The target was the myotonic dystrophy protein kinase coiled coil domain-containing protein from Leptospira.

Target sequence: MNRERRGYPHEFKIESVKRYLENGRRAKYTADELGIPESTLREWRDKYMTEIKKETSPVTVKQGKKEFESILKEKEKRIQQLEEEVQILKKSIGIFTKDSRQK

Starting minibinder: SDEVELTIYSDKVSEDTILAILRSIFEAIESDPKASRYNFIVRAEGENWWVEITRDDDGTSTAEAYLLSPPQ

Computed backbone of the complex, before any changes:
């Protein structure tokens, strides 16, 4: 027999709503996982969601599509450059290992 | 027009994960440009993120991302 009604600690209510978010906002699934009524979890969500969002220190990014495509293009160039550098290093290693094995 | 404001509810998120989420957002909008709402999971750097998008009347989009726990 678990504690019920408003007897749940405040911390448990907060953690329950965080779990709901982590589960992809699946209220029924999360309530079943926690052993509480789904309606109780939804009430806690409504009551505590703003507080939880403030606690998380969110990262906000504003991004246009054209600028994003340019960012991706630049990273692709860098990847290609690094891949070329790796090929040069692999060739150097191969030269050393061939010399070693000729003994 | 083709702008997204993304809010990620995590205090530790890498640039690569942010780029992966943004890529998925733009792909989702392109694949179904008539929808006003989207939601999906993005896998990045070994973690799963729940993403929700709402398109505004002016063609901009607001998106939220939440870190998911691994399945048990």
């Amino acid at each position: 027999m678990n504690r019920e009604r408003r007897g749940y600690p405040h911390e448990f209510k907060i953690e329950s709503v965080k779990r709901y978010l982590e589960n992809g906002r699946r209220a029924k699934y999360t309530a079943d996982e926690l052993g509480i009524p789904e309606s109780t979890l939804r009430e806690w969500r409504d009551k505590y969601m703003t507080e939880i969002k403030k606690e998380t220190s969110p990262v906000t990014v504003k991004q246009g599509k054209k600028e994003f495509e340019s960012i991706l293009k630049e990273k692709e160039k860098r990847i290609q450059q690094l891949e070329e550098e790796v090929q040069i290093l692999k060739k150097s290693i191969g030269i050393f290992t061939k010399d070693s094995r000729q003994k | 027009s083709d702008e997204v404001e993304l809010t990620i509810y995590s205090d530790k998120v890498s640039e690569d994960t942010i780029l992966a989420i943004l890529r998925s957002i733009f792909e989702a909008i392109e694949s179904d440009p008539k929808a006003s709402r989207y939601n999906f999971i993005v896998r990045a750097e070994g973690e799963n993120w729940w993403v929700e998008i709402t398109r505004d009347d002016d063609g901009t989009s607001t998106a939220e991302a939440y870190l998911l726990s691994p399945p048990q």

All structures and binding effects here were computed, so experiments might show something different.

## Variant 1: position 41

The predicted verdict on asparagine in place of the binder's Ile41 was no change. Isoleucine had made no lasting contact, and asparagine only grazed the target's Leu21 and Glu22. Elsewhere, binder Tyr66 traded target Arg25 for Lys53. The starting design remained the parent.

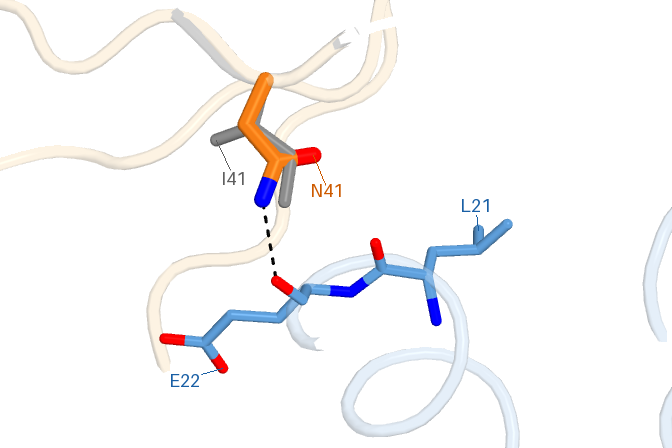
Asparagine (orange) in place of Ile41 (gray), with the binders overlaid beside target Leu21 and Glu22 (blue). Here and below, any dashes link polar atoms that lie close in one sampled model; the discussion ignores those that don't recur across predictions.

## Variant 2: position 72

With serine in place of the binder's Gln72, the modelled complex was about as stable as before. This terminal residue had only brushed target Arg19, so there was probably little to lose. The parent stayed.

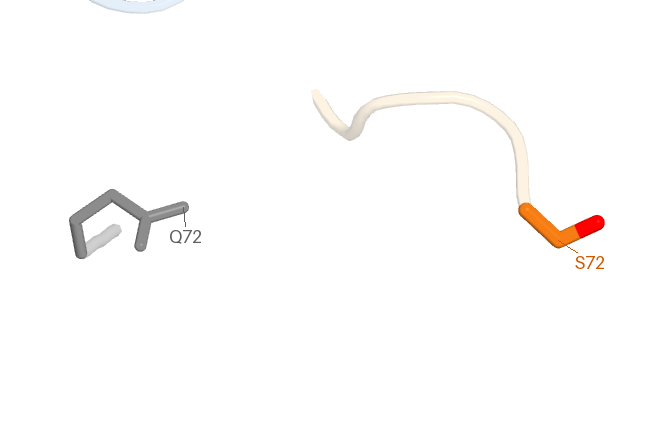
Serine in place of Gln72, overlaid, with no target residue near enough to draw.

## Variant 3: position 68

For asparagine in place of the binder's Leu68, predicted binding was level with the parent, which was kept. The loop residue shifted from target Glu22 and Asn23 to Gly24. Binder Ser69 lost a hydrogen bond while Pro71 gained a contact, perhaps an even trade.

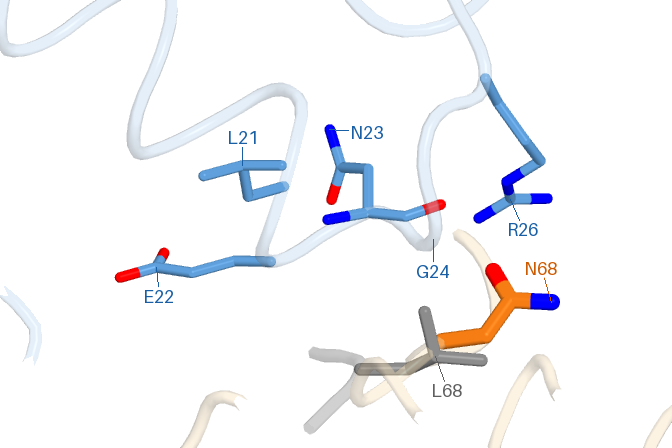
Asparagine in place of Leu68, near target Glu22, Asn23 and Gly24.

## Variant 4: position 66

Phenylalanine in place of the binder's Tyr66 seemed, in the model, to bind more strongly, and this variant became the parent. The ring, on the fourth strand, kept its contact with target Leu21, gave up a hydrogen bond to Arg25 and met Lys53. A plain hydrocarbon ring may have suited the greasy leucine and lysine's long carbon chain better.

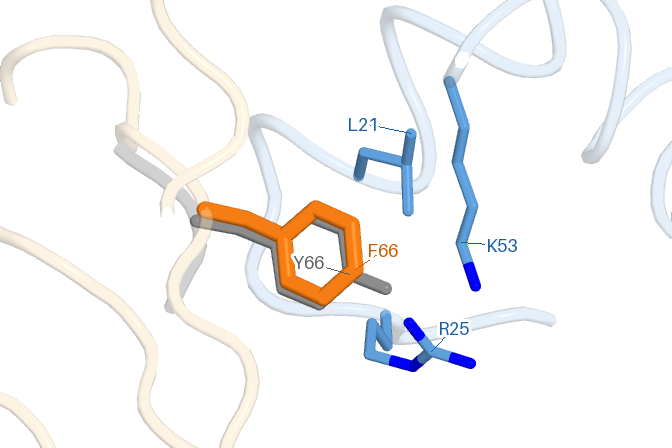
Phenylalanine in place of Tyr66, with target Leu21, Arg25 and Lys53.

## Variant 5: positions 5, 8, 11 and 69

Aspartate in place of Glu5, glutamate in place of Ile8, serine in place of Asp11 and asparagine in place of Ser69 were expected to leave the binder far less able to bind, and were dropped. No reliable complex emerged. Binder Ile8 had paired backbones with target Val59, and a charge there may have unsettled the strand, but no mutation could be singled out.

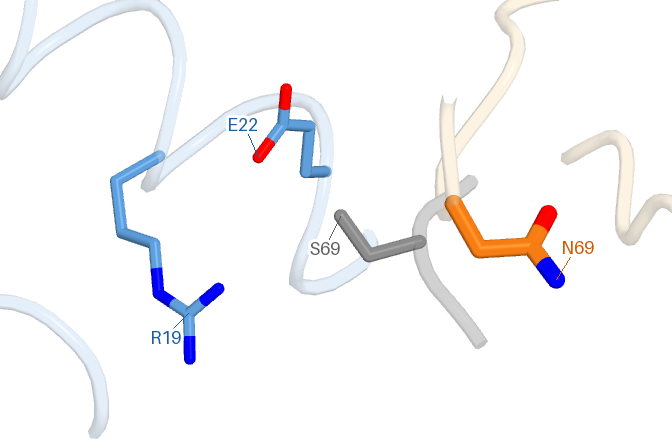
Asparagine in place of Ser69, laid onto the parent's pose near target Arg19 and Glu22.

## Variant 6: position 41

Asparagine in place of the binder's Ile41, now alongside Phe66, greatly weakened the predicted interaction and was not kept. The binder could not be placed with confidence. Isoleucine had no regular contact to lose, so the contacts did not explain why a previously neutral mutation fared so differently.

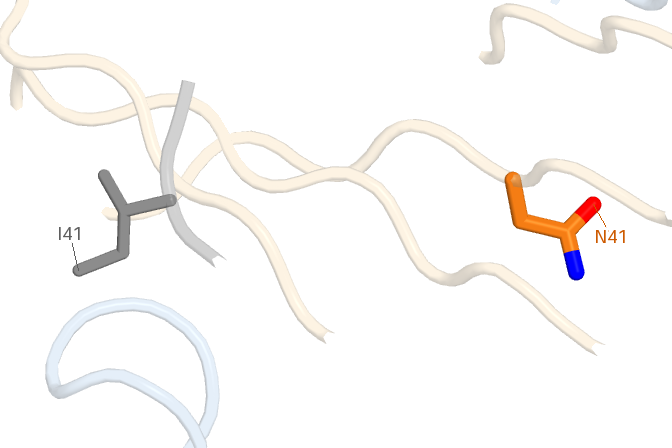
Asparagine in place of Ile41, laid onto the parent's pose, with no target residue within drawing range.

## Variant 7: positions 4, 7, 26 and 66

For methionine in place of Val4, leucine in place of Thr7, aspartate in place of Phe26 and isoleucine in place of Phe66, the predicted verdict was a loss, so the parent stood. Binder Phe26 had lain against target Gln63, Lys65 and Phe68. Aspartate held none of them, and two helix neighbours also let go of target Phe68. That was a plausible cause, though binder residue 66 also moved, to target Met49 and Ile52.

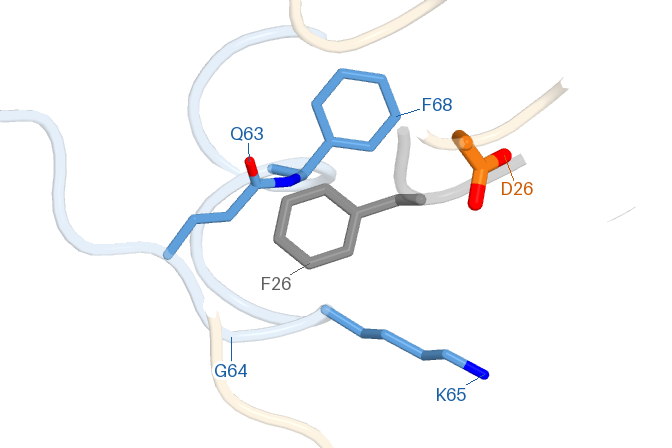
Aspartate in place of Phe26, beside target Gln63, Lys65 and Phe68.

## Variant 8: position 6

With glutamine in place of the binder's Leu6, the modelled complex was far less stable, and the variant was discarded. Leucine had formed a backbone hydrogen bond with target Val61, while the variant had no dependable binding position. Glutamine can make the same backbone bond, so the hydrophobic side chain probably mattered, perhaps by anchoring the first strand.

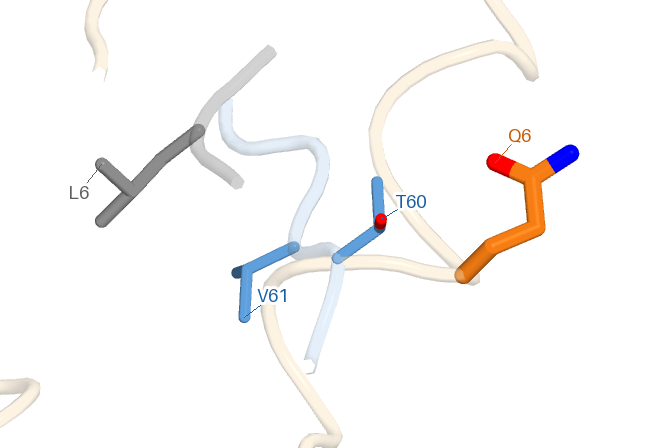
Glutamine in place of Leu6, laid onto the parent's pose by target Thr60 and Val61.

## Variant 9: position 72

For arginine in place of the binder's Gln72, predicted binding matched the parent, which stayed. Arginine brought a positive charge close to target Arg19, but a loose chain end could probably accommodate the repulsion.

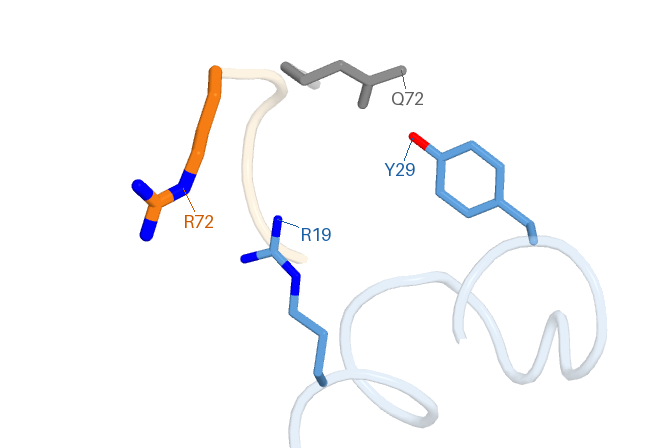
Arginine in place of Gln72, near target Arg19 and Tyr29.

## Variant 10: positions 37, 39, 48 and 50

A binder with valine in place of Arg37, tyrosine in place of Asn39, arginine in place of Asn48 and alanine in place of Trp50 appeared to bind more strongly in the model, and became the parent. Two previously idle positions joined the interface: Tyr39 rested against target Gly24 and Arg25, and Arg48 formed a salt bridge with target Glu22. Binder Ala50 touched target Leu21, whereas tryptophan had met Arg25, and binder Val37 stayed clear. The smaller residue may have let the sheet settle closer, but the credit belonged to the set.

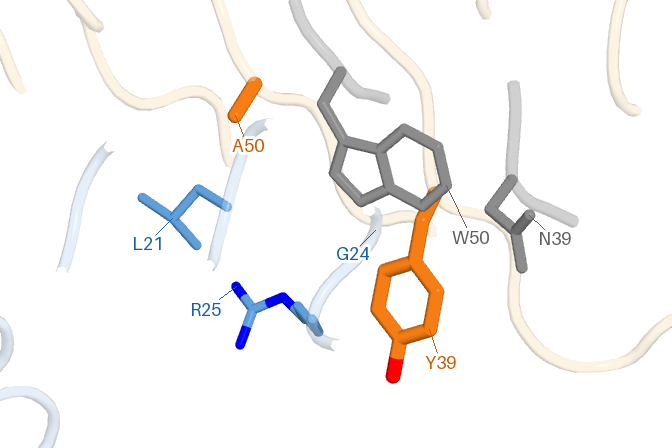
Alanine in place of Trp50 and tyrosine in place of Asn39, with target Leu21, Gly24 and Arg25.

## Variant 11: positions 2, 6, 8 and 15

Glutamate in place of Asp2, tryptophan in place of Leu6, threonine in place of Ile8 and tyrosine in place of Glu15 were predicted to leave the binder less able to bind, and were set aside. Strand pairing survived and new contacts appeared, but two salt bridges vanished: binder Glu15 to target Lys75, and binder Glu64 to target Lys53. Neither proved essential in other variants, so the cause remained uncertain.

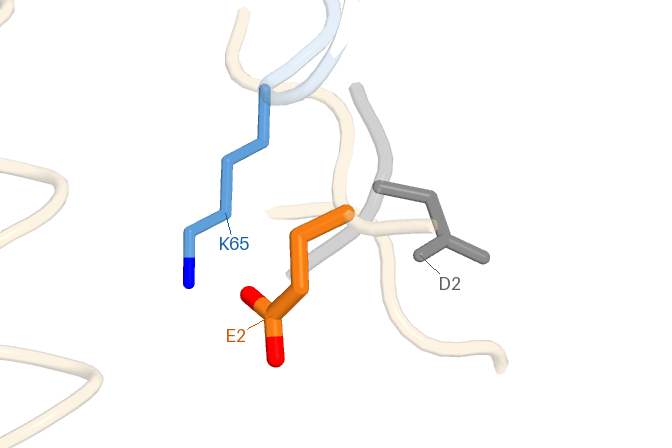
Glutamate in place of Asp2, beside target Lys65.

## Variant 12: positions 22, 41 and 48

Phenylalanine in place of Leu22, asparagine in place of Ile41 and lysine in place of Arg48 strengthened the predicted interaction, giving a new parent. Binder Phe22 reached target Val61 as well as Gln63 and Phe68. Binder Asn41 now hydrogen-bonded to the backbone of target Glu22, while binder Lys48 kept the salt bridge and lay along that glutamate. The remodelled sheet may have given asparagine a role it had lacked.

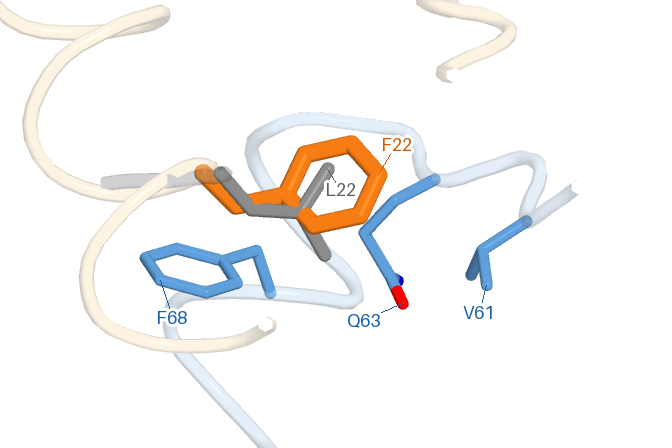
Phenylalanine in place of Leu22, among target Val61, Gln63 and Phe68.

## Variant 13: positions 9, 26, 66 and 68

The predicted verdict on phenylalanine in place of Tyr9, asparagine in place of Phe26, proline in place of Phe66 and phenylalanine in place of Leu68 was a large loss, and the parent stayed. No trustworthy complex formed. Both of the binder's lost phenylalanines had covered hydrophobic target residues, Phe68 in one case and Leu21 and Met49 in the other. Proline, lacking a backbone NH, may also have broken the fourth strand.

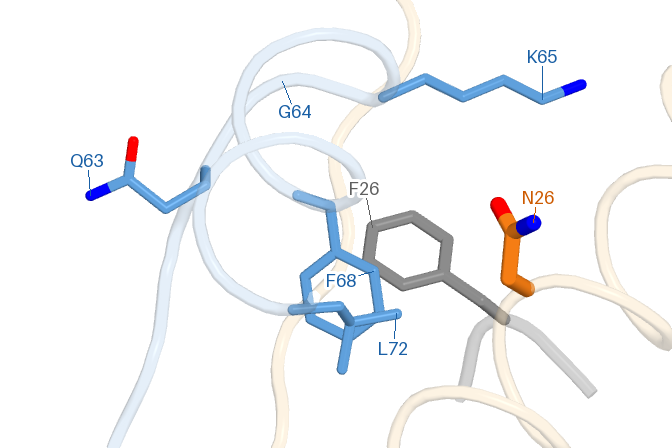
Asparagine in place of Phe26, near target Gln63, Lys65 and Phe68.

## Variant 14: position 22

With leucine back in place of the binder's Phe22, the modelled complex was about as stable, and the parent was retained. Leucine lost target Val61 but held Gln63 and Phe68. The gain in variant 12 therefore probably owed more to the binder's Asn41, Lys48 or both.

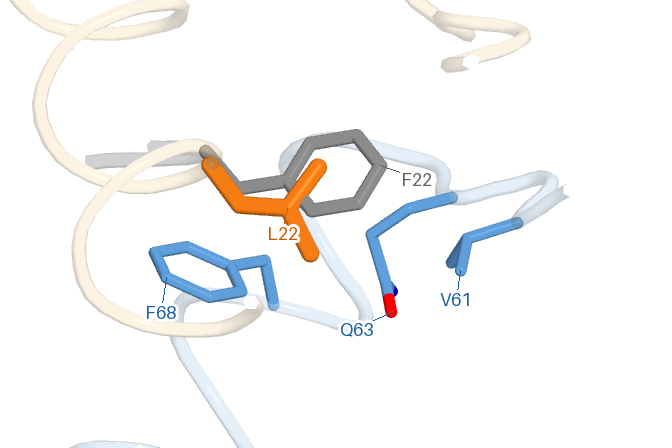
Leucine in place of Phe22, with target Val61, Gln63 and Phe68.

## Variant 15: positions 2, 3 and 39

For phenylalanine in place of Asp2, histidine in place of Glu3 and phenylalanine in place of Tyr39, predicted binding was on a par with the parent, which stayed. The first two added contacts with target Lys65 and Gly64 to no evident benefit. Binder Phe39 still covered target Gly24 and Arg25, suggesting the hydroxyl was dispensable.

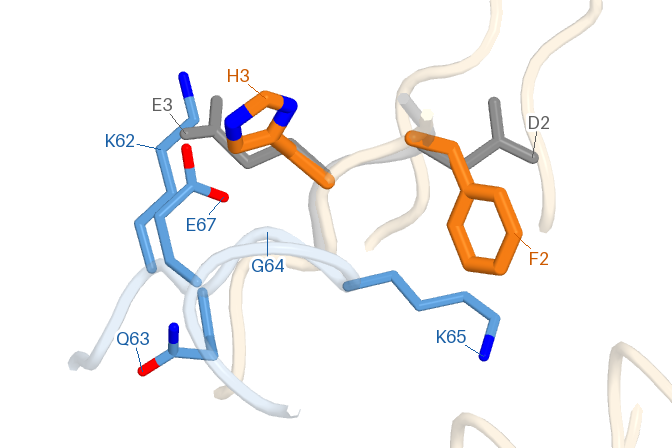
Histidine in place of Glu3 and phenylalanine in place of Asp2, along target Lys62, Gly64 and Lys65.

## Variant 16: positions 5, 15 and 22

A binder with aspartate in place of Glu5, serine in place of Glu15 and glutamate in place of Phe22 seemed in the model to bind about as strongly, leaving the parent unchanged. A new salt bridge from binder Asp5 to target Lys62 may have offset the one lost to Lys75. Despite its charge, the binder's Glu22 still lay against target Gln63 and Phe68.

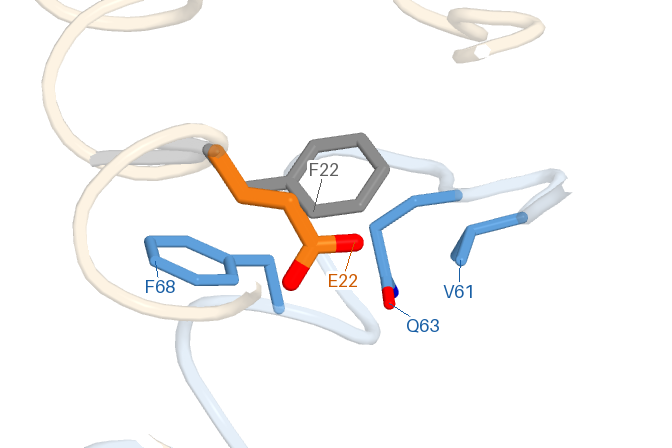
Glutamate in place of Phe22, with target Val61, Gln63 and Phe68.

## Variant 17: positions 8, 22 and 41

Tyrosine in place of Ile8, arginine in place of Phe22 and alanine in place of Asn41 were expected to leave the binder much less able to bind, and were rejected. Binder Arg22 gained a hydrogen bond to target Gln63, but Ala41 could not keep the one to target Glu22. Binder Val13, Ile18 and Leu19 lost target Val59, Val61 and Phe68, respectively, hinting that the bulky newcomers had pried the hydrophobic surfaces apart.

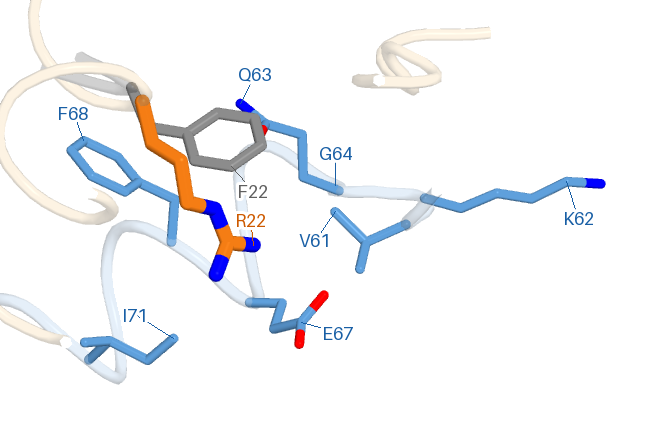
Arginine in place of Phe22, near target Val61, Gln63 and Phe68.

## Variant 18: positions 3, 26 and 52

Alanine in place of Glu3, lysine in place of Phe26 and glutamine in place of Glu52 weakened the predicted interaction and were not adopted. Binder Lys26 only skimmed the target where the ring had nestled. Binder Ala3 lost target Lys62, and binder Gln52 reduced a salt bridge with target Arg25 to a hydrogen bond. Any of these could have contributed.

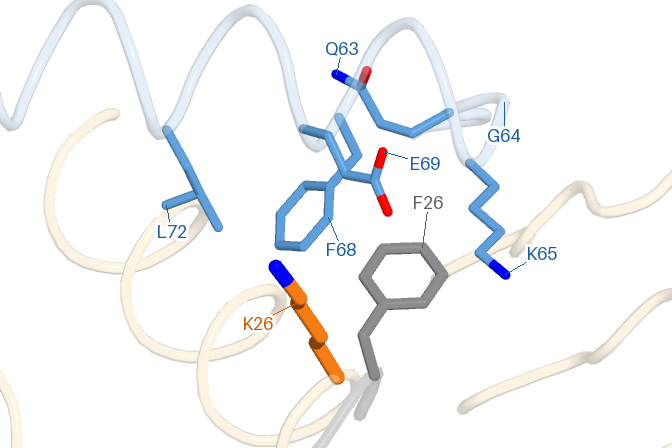
Lysine in place of Phe26, near target Gln63, Lys65, Phe68 and Glu69.

## What the predictions favored

The best design was variant 12, predicted to bind far better than the start. It carried Phe22, Val37, Tyr39, Asn41, Lys48, Ala50 and Phe66.

Final sequence: SDEVELTIYSDKVSEDTILAIFRSIFEAIESDPKASVYYFNVRAEGEKWAVEITRDDDGTSTAEAFLLSPPQ

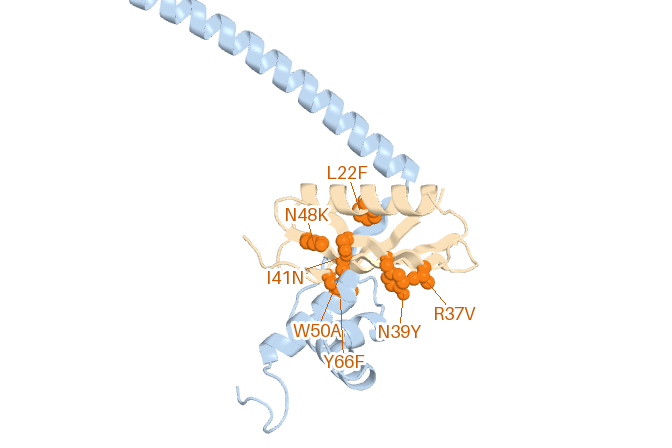
The final complex, with the target pale blue, the binder pale orange and the changed side chains as orange spheres.

The predictions favored pairing binder positions 2, 4, 6 and 8 with the target backbone from Lys65 to Val59, with a hydrophobic residue such as leucine at 6. On the binder's helix, they favored phenylalanine at 26 against target Phe68, while 22 was more forgiving.

On the binder's sheet, the favored combination was phenylalanine at 66 against target Leu21 and Met49, a small residue at 50, an aromatic ring at 39 and an acid at 52 beside target Arg25. Asparagine at 41 and a positive charge at 48 suited target Glu22, though the asparagine appeared in a gain only after the sheet had been remodelled.

The predictions argued against glutamine at binder position 6 and, less directly because other mutations came along, against polar or charged residues at 26, proline at 66 and replacing Ile8.